Reshaping a minibinder against a phosphohydrolase

A methionine sits on a surface helix of our target, a phosphohydrolase from Eubacteriales, offering a flexible, nonpolar side chain among charged neighbours. An 89-residue minibinder lays two helices across this site. Every structure and binding effect described here is computed, not measured.

Target: MEINRIEVISAVVSEMIATLPEERQQKAYVHLFGTAQTAGLIALRRGVNAELAQISGLLHDYRKYLTGVDEKHAEESADAVMPILAKTGLFSVCEIGNITRAIANHSDKENVGLPLDEVLKDADILQHVLQNTTLPIRDKYEKRFEKLKKEFSL

Starting binder: QRRRERRERLLDEAEQAEIDELYAEAPELQAKIDSLGSESDSSDNDERQDKLFEELAKAYRRLNKLQQKRARRQQRREERRERRRRRRR

Predicted structure:
Amino acid sequence: MEINRIEVISAVVSEMIATLPEERQQKAYVHLFGTAQTAGLIALRRGVNAELAQISGLLHDYRKYLTGVDEKHAEESADAVMPILAKTGLFSVCEIGNITRAIANHSDKENVGLPLDEVLKDADILQHVLQNTTLPIRDKYEKRFEKLKKEFSL
Amino acid sequence: QRRRERRERLLDEAEQAEIDELYAEAPELQAKIDSLGSESDSSDNDERQDKLFEELAKAYRRLNKLQQKRARRQQRREERRERRRRRRR
């Protein structure tokens, strides 16, 4: 029987969300699972590993939602996720390195990282736009969103 | 120009060697963690496992830092090349 790693991590995230106050659960689901699906789409378009992109999206704000504190330390986000991945026994050291690196750097919109890192940054922005298309895009996301619009012919 | 590019290549190579070394060492840390989980259930094993996870986290943080340094250096090199090509056109 083949283990579906996306489903395993989805279950971990769903269990964390279930511990949150009810009024915060919907926002957490929409953002984390929405970013995962958006990351998968972008990864398929660019030829990047879609499974790792989806898992990175699921986990990228895990610590932020678990603690309720808007995180300014991206390395601490990656540190929180590392034991989650390691304890499953399902990921190689290289896969864990790639996922935690992408998460550690996902708030750095100014620099260009490795391909998985850029997928996650772009998925995060695109998900924020897609969750409420009636709102204006934030200034800090505008440059990346304009490039995404061209890439996807929007 | 050539001295800057040679120096940057040497830095890239040194960073890649350290990255390769860390990826060779991280499985050993993971194996120690796995071994403690299978031996006995005690507060001493929990504390040792936490310390090993912290060491593993340090390794992943260093990997991230090295990868970002190399990526930023490559980005700056590409920006310089693009500026030179635009001036020639």

Initially, binder Phe53, Leu56 and Tyr60 on the second helix surround that methionine, target Met82, while the first helix meets target Val93 and Cys94. All mutations are in the binder, and each variant is compared with the baseline, the best design so far.

Q: How do glycine in place of Pro27, tyrosine in place of Ala57 and arginine in place of Gln68 look for binding?

A: Very promising: predicted binding improves greatly, and this becomes the baseline. Tyr57 covers target Asp79, Met82 and Pro83, a patch alanine hardly reaches. Arg68 gives up glutamine's hydrogen bond to target Asp117 for one to target Asn105 and a salt bridge with target Asp108. Gly27 loosens contact with target Val93. Added packing and charge pairing may help, but no mutation is isolated.

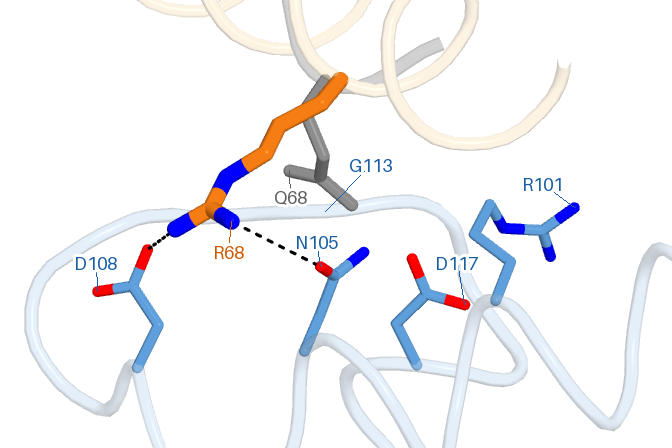
Arginine in place of Gln68 near target Asn105, Asp108 and Asp117, with the old side chain gray, the new orange and target residues blue. These views use one predicted model apiece and draw its polar contacts as dashes; the discussion ignores those that don't recur across predictions.

Q: With tryptophan in place of both Tyr60 and Asn64, tyrosine in place of Arg72 and leucine in place of Gln75, how does the variant bind?

A: Far more weakly than the baseline, by prediction, with no reliable placement on the target. In the baseline, Tyr60 fits against target Met82, Ile96 and Gly97, and Asn64 hydrogen-bonds to target Asn105. Two tryptophans may be too bulky there.

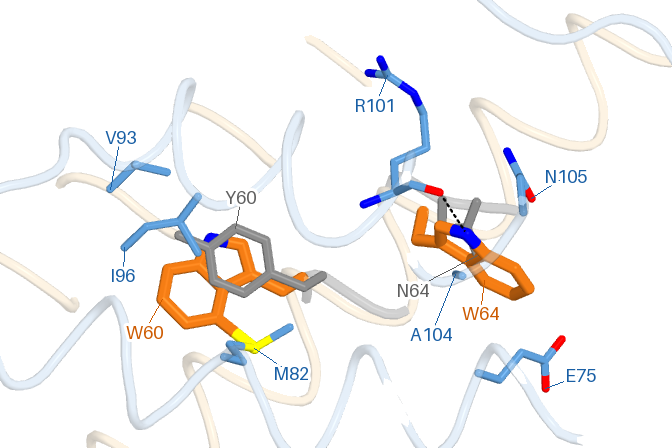
Tryptophans in place of Tyr60 and Asn64, near target Met82, Ile96 and Asn105.

Q: Is binding diminished by glycine in place of Tyr57, glutamate in place of Lys58 and alanine in place of Gln75?

A: No, predicted binding is about the same, and the baseline stays. Gly57 only grazes target Met82, Ala75 loses the hydrogen bond to target Val112's backbone, and position 58 makes no lasting contact either way. Tyr57 and Gln75 therefore seem dispensable, despite their contacts.

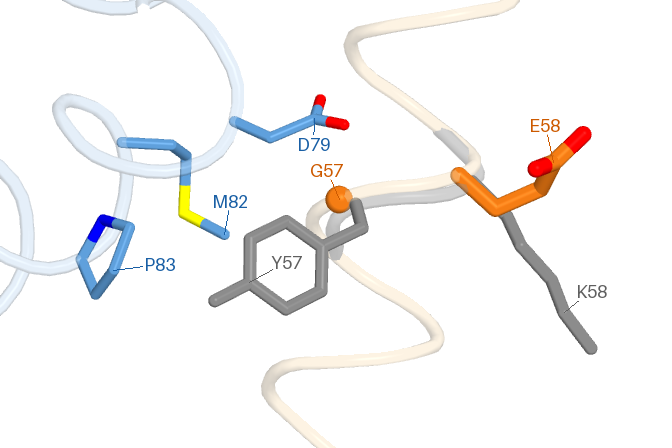
Glycine in place of Tyr57 and glutamate in place of Lys58, with target Asp79, Met82 and Pro83.

Q: Should I prioritize asparagine in place of Tyr23, isoleucine in place of Phe53 and phenylalanine in place of Tyr60?

A: No, predicted binding falls sharply, and no convincing complex forms. The variant loses the Tyr23 ring, which lies on target Val93 and Cys94, and the Tyr60 hydroxyl, which bonds to target Val93's backbone. Either could matter, as could the change beside target Met82 at binder position 53.

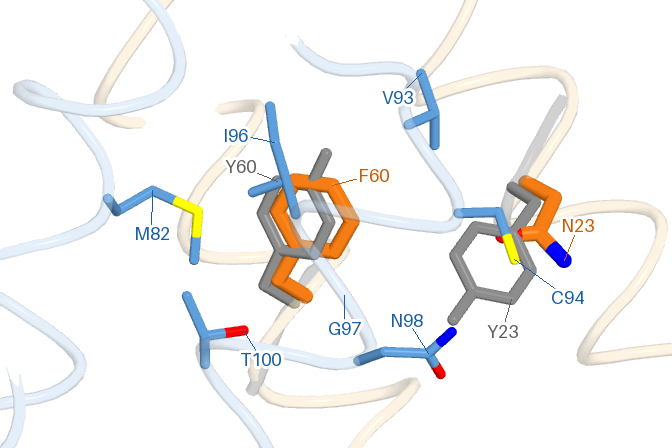
Phenylalanine in place of Tyr60 and asparagine in place of Tyr23, near target Met82, Val93 and Cys94.

Q: Are arginine in place of Tyr23, asparagine in place of Gln30, phenylalanine in place of Tyr57 and leucine in place of Arg61 an improvement?

A: No, a large predicted regression, leaving the binder's position uncertain. Arginine puts a charge where a ring meets nonpolar surface, and leucine cannot reproduce Arg61's salt bridge with target Asp79. Both are plausible costs.

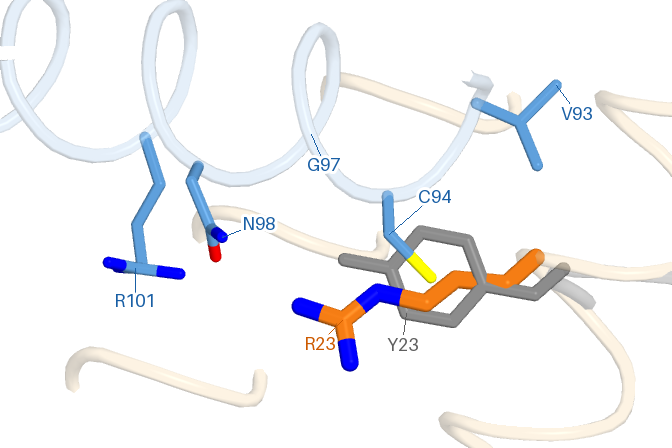
Arginine in place of Tyr23, overlaid on the baseline pose near target Val93 and Cys94.

Q: Do methionine in place of Gln49, asparagine in place of Tyr57 and glutamate in place of Arg68 raise binding?

A: They don't; computed binding is essentially flat, so none is kept. Met49 makes no stable contact, while Asn57 still touches target Asp79 and Met82. Glu68 keeps the hydrogen bond to target Asn105 but faces a like charge in target Asp108, suggesting that the former salt bridge is not essential.

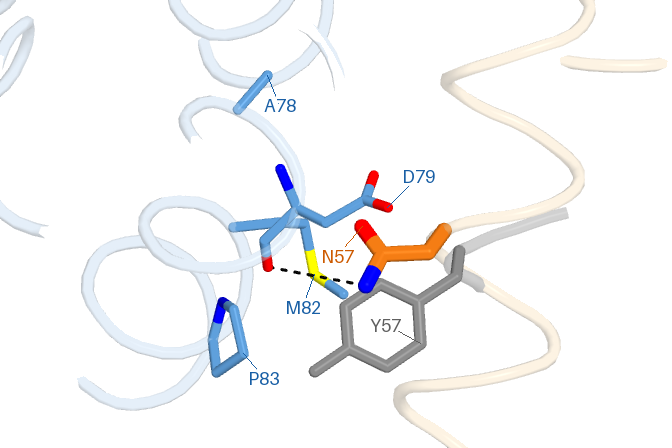
Asparagine in place of Tyr57, near target Asp79, Met82 and Pro83.

Q: How do histidine in place of Tyr23, isoleucine in place of Gln67 and glutamine in place of Ala71 look?

A: Poor; predicted binding deteriorates badly, and the new contacts cannot be trusted. In the baseline, Gln67 rests against target Arg101 and Leu114, and Ala71 against target Gly113. Branching or added length might crowd this end, while histidine offers less nonpolar surface at position 23.

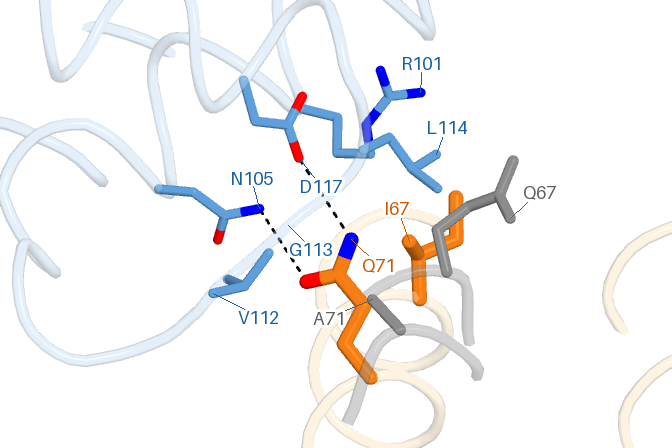
Glutamine in place of Ala71 and isoleucine in place of Gln67, near target Arg101, Gly113 and Leu114.

Q: How does binding compare with asparagine in place of Gln30, leucine in place of Gln67, phenylalanine in place of Arg68 and methionine in place of Arg72?

A: It is predicted to be much weaker, with no settled arrangement. The shorter Asn30 may miss target Ala86, and phenylalanine cannot make Arg68's hydrogen bond to target Asn105. Three new greasy side chains may also suit this largely polar end poorly.

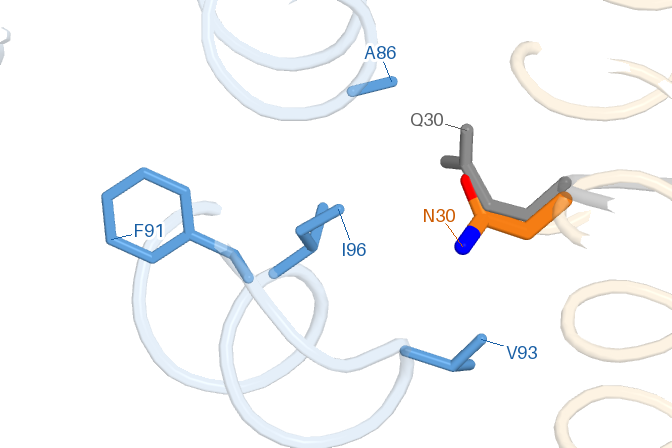
Asparagine in place of Gln30, near target Ala86 and Val93.

Q: Is binding diminished by phenylalanine in place of Tyr23, asparagine in place of Asp34 and leucine in place of Tyr57?

A: No, it is modelled as roughly unchanged, and the baseline stands. Phe23 covers target Val93 and Cys94 as tyrosine does, so the hydroxyl seems optional. Leu57 retains contact with target Asp79 and Met82, and position 34 still just brushes target Ala86.

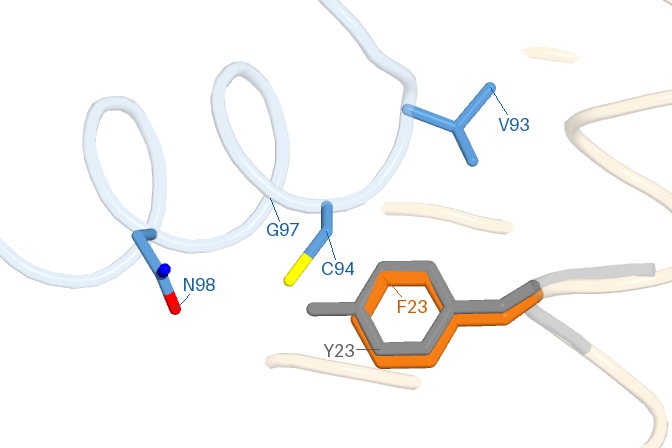
Phenylalanine in place of Tyr23, near target Val93 and Cys94.

Q: Should I prioritize histidine in place of Tyr23, aspartate in place of Leu56 and valine in place of Arg72?

A: No, expected binding drops steeply, and no dependable fit emerges. Leu56 lies against target Met82, where burying a charged aspartate would probably be costly. Histidine may also weaken the packing on target Val93, whereas Arg72 has little contact to lose.

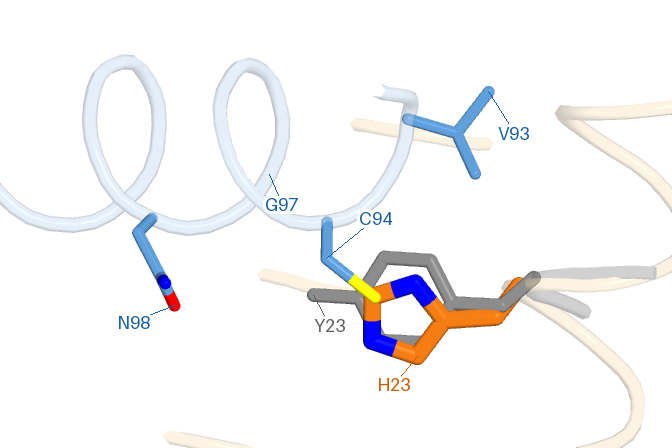
Histidine in place of Tyr23, overlaid on the baseline pose near target Val93 and Cys94.

Q: Is isoleucine in place of Phe53, with leucine in place of each of Arg61, Asn64 and Gln75, an improvement?

A: No, a severe predicted regression, without a credible complex. Leucine side chains cannot supply the baseline's salt bridge to target Asp79 or its hydrogen bonds to target Asn105 and Val112. Losing these together is a likely explanation.

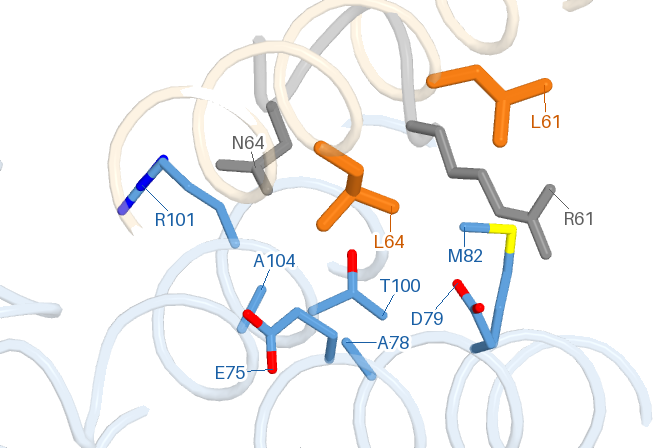
Leucines in place of Asn64 and Arg61, near target Glu75, Asp79 and Arg101.

Q: Do aspartate in place of Glu15, glutamine in place of Gly37, valine in place of Gln49 and isoleucine in place of Phe53 raise binding?

A: They do, by prediction, and all four join the baseline. Gln37 reaches target Lys87, which glycine does not, and binder Asp50 gains a salt bridge to that lysine. Ile53 keeps phenylalanine's contacts with target Met82, Pro83 and Lys87 but loses target Ala86. Positions 15 and 49 make little or no contact before or after. Closer engagement of the lysine may explain the gain, and isoleucine now looks an unlikely sole cause of the earlier losses.

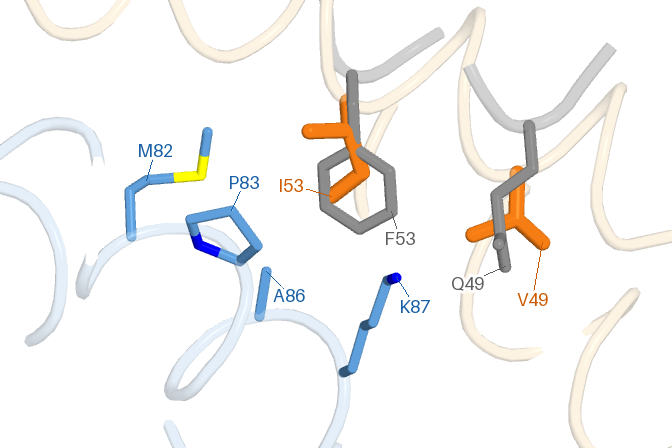
Isoleucine in place of Phe53 and valine in place of Gln49, near target Met82, Pro83 and Lys87.

Q: How do arginine in place of Leu56, glutamine in place of Tyr60 and histidine in place of Asn64 look?

A: Poor; computed binding deteriorates greatly, and the binder finds no clear seat. Leu56 and Tyr60 both cover target Met82 in the baseline, so charged and polar replacements probably undo the nonpolar core. Histidine may also disturb the bond to target Asn105.

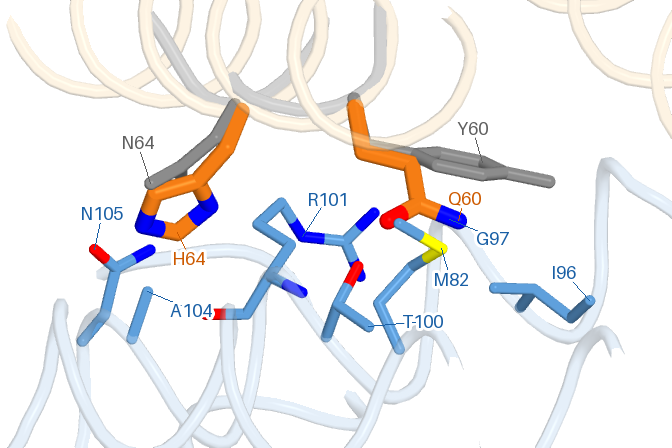
Glutamine in place of Tyr60 and histidine in place of Asn64, overlaid on the baseline pose near target Met82 and Asn105.

Q: With methionine in place of Gly27, alanine in place of Ile53 and tryptophan in place of Tyr60, how does the variant bind?

A: Far more weakly, the prediction says, and its orientation is unresolved. Alanine may leave a gap over target Met82 and Pro83, while methionine and tryptophan may crowd target Val93. Both variants carrying Trp60 fare badly, though neither isolates it.

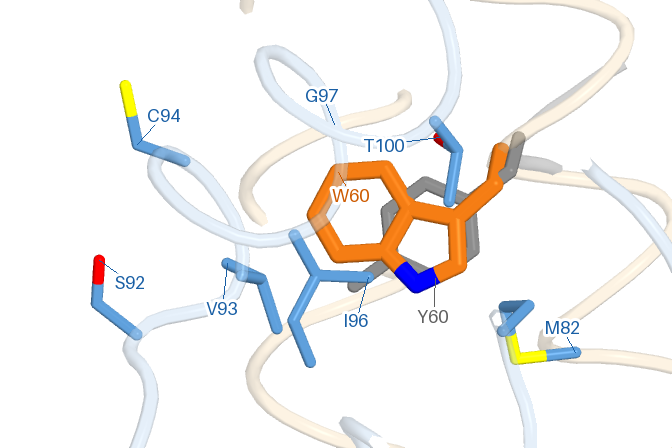
Tryptophan in place of Tyr60, overlaid on the baseline pose near target Met82, Val93 and Ile96.

Q: Is binding diminished by leucine in place of both Tyr23 and Tyr60, asparagine in place of Ile53 and methionine in place of Arg68?

A: Yes, predicted binding is diminished, and the binder shifts. Leu23 loses target Val93, Leu60 loses target Gly97, Asn53 makes no lasting contact, and Met68 touches target Asn105 without a hydrogen bond. The leucines preserve some nonpolar packing, perhaps limiting the damage.

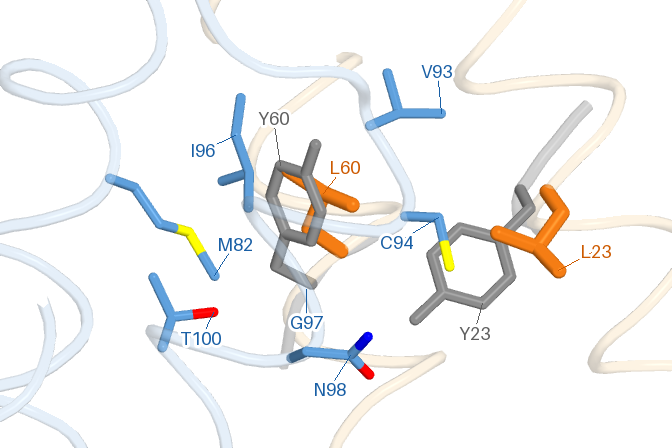
Leucines in place of Tyr60 and Tyr23, near target Met82, Val93, Cys94 and Gly97.

Q: Should I prioritize isoleucine in place of Gln30, histidine in place of Tyr60 and tyrosine in place of Arg68?

A: No, predicted binding falls a long way. His60 retains only target Ile96, and Ile30 loses the hydrogen bond to target Ala86's backbone. Tyr68 trades arginine's current bonds with target Glu75 and Asn105 for hydrogen bonds to target Asp108 and Lys121, which apparently cannot offset the losses.

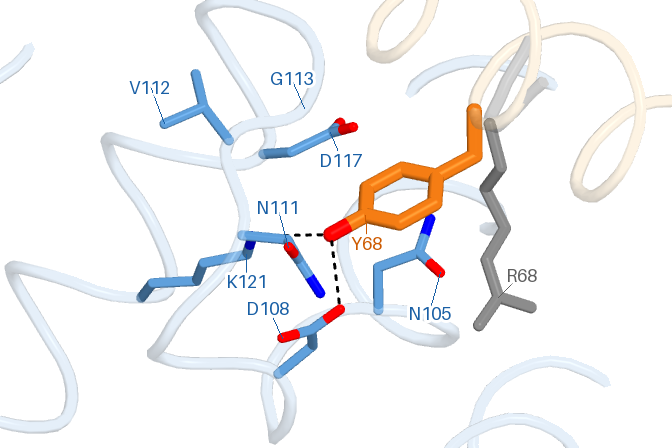
Tyrosine in place of Arg68, near target Asn105, Asp108 and Lys121.

The best design overall combines Gly27, Tyr57 and Arg68 with Asp15, Gln37, Val49 and Ile53. It is predicted to bind far better than the start, with a confidently modelled interface.

Final binder: QRRRERRERLLDEADQAEIDELYAEAGELQAKIDSLQSESDSSDNDERVDKLIEELYKAYRRLNKLQRKRARRQQRREERRERRRRRRR

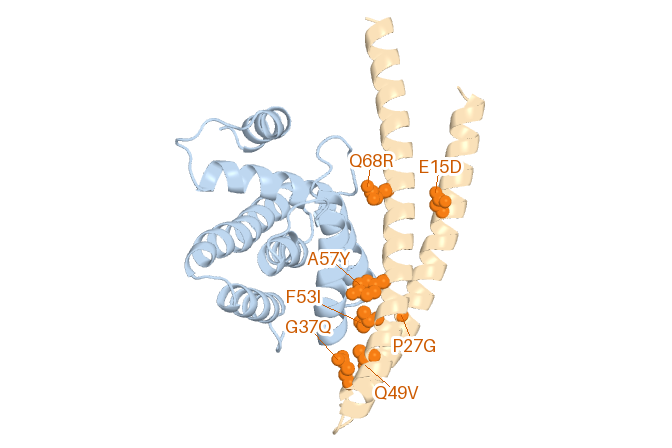
The final complex, with the target pale blue, the binder pale orange and side chains that differ from the start as orange spheres.

The predictions favor a nonpolar core over target Met82 and Val93: tyrosine at binder position 60, leucine at 56, isoleucine or phenylalanine at 53, and tyrosine or phenylalanine at 23. Around it they favor polar partners, with Gln30 at target Ala86, Gln37 and Asp50 at target Lys87, Arg61 at target Asp79, Gln67 at target Arg101, and Asn64 and a hydrogen-bonding residue 68 at target Asn105. Binder position 57 tolerates considerable variety.

Because the mutations come in groups, the cautions are inferences: avoid charged or small polar residues in the core, tryptophan or histidine at position 60, and wholesale replacement of the polar rim with greasy side chains.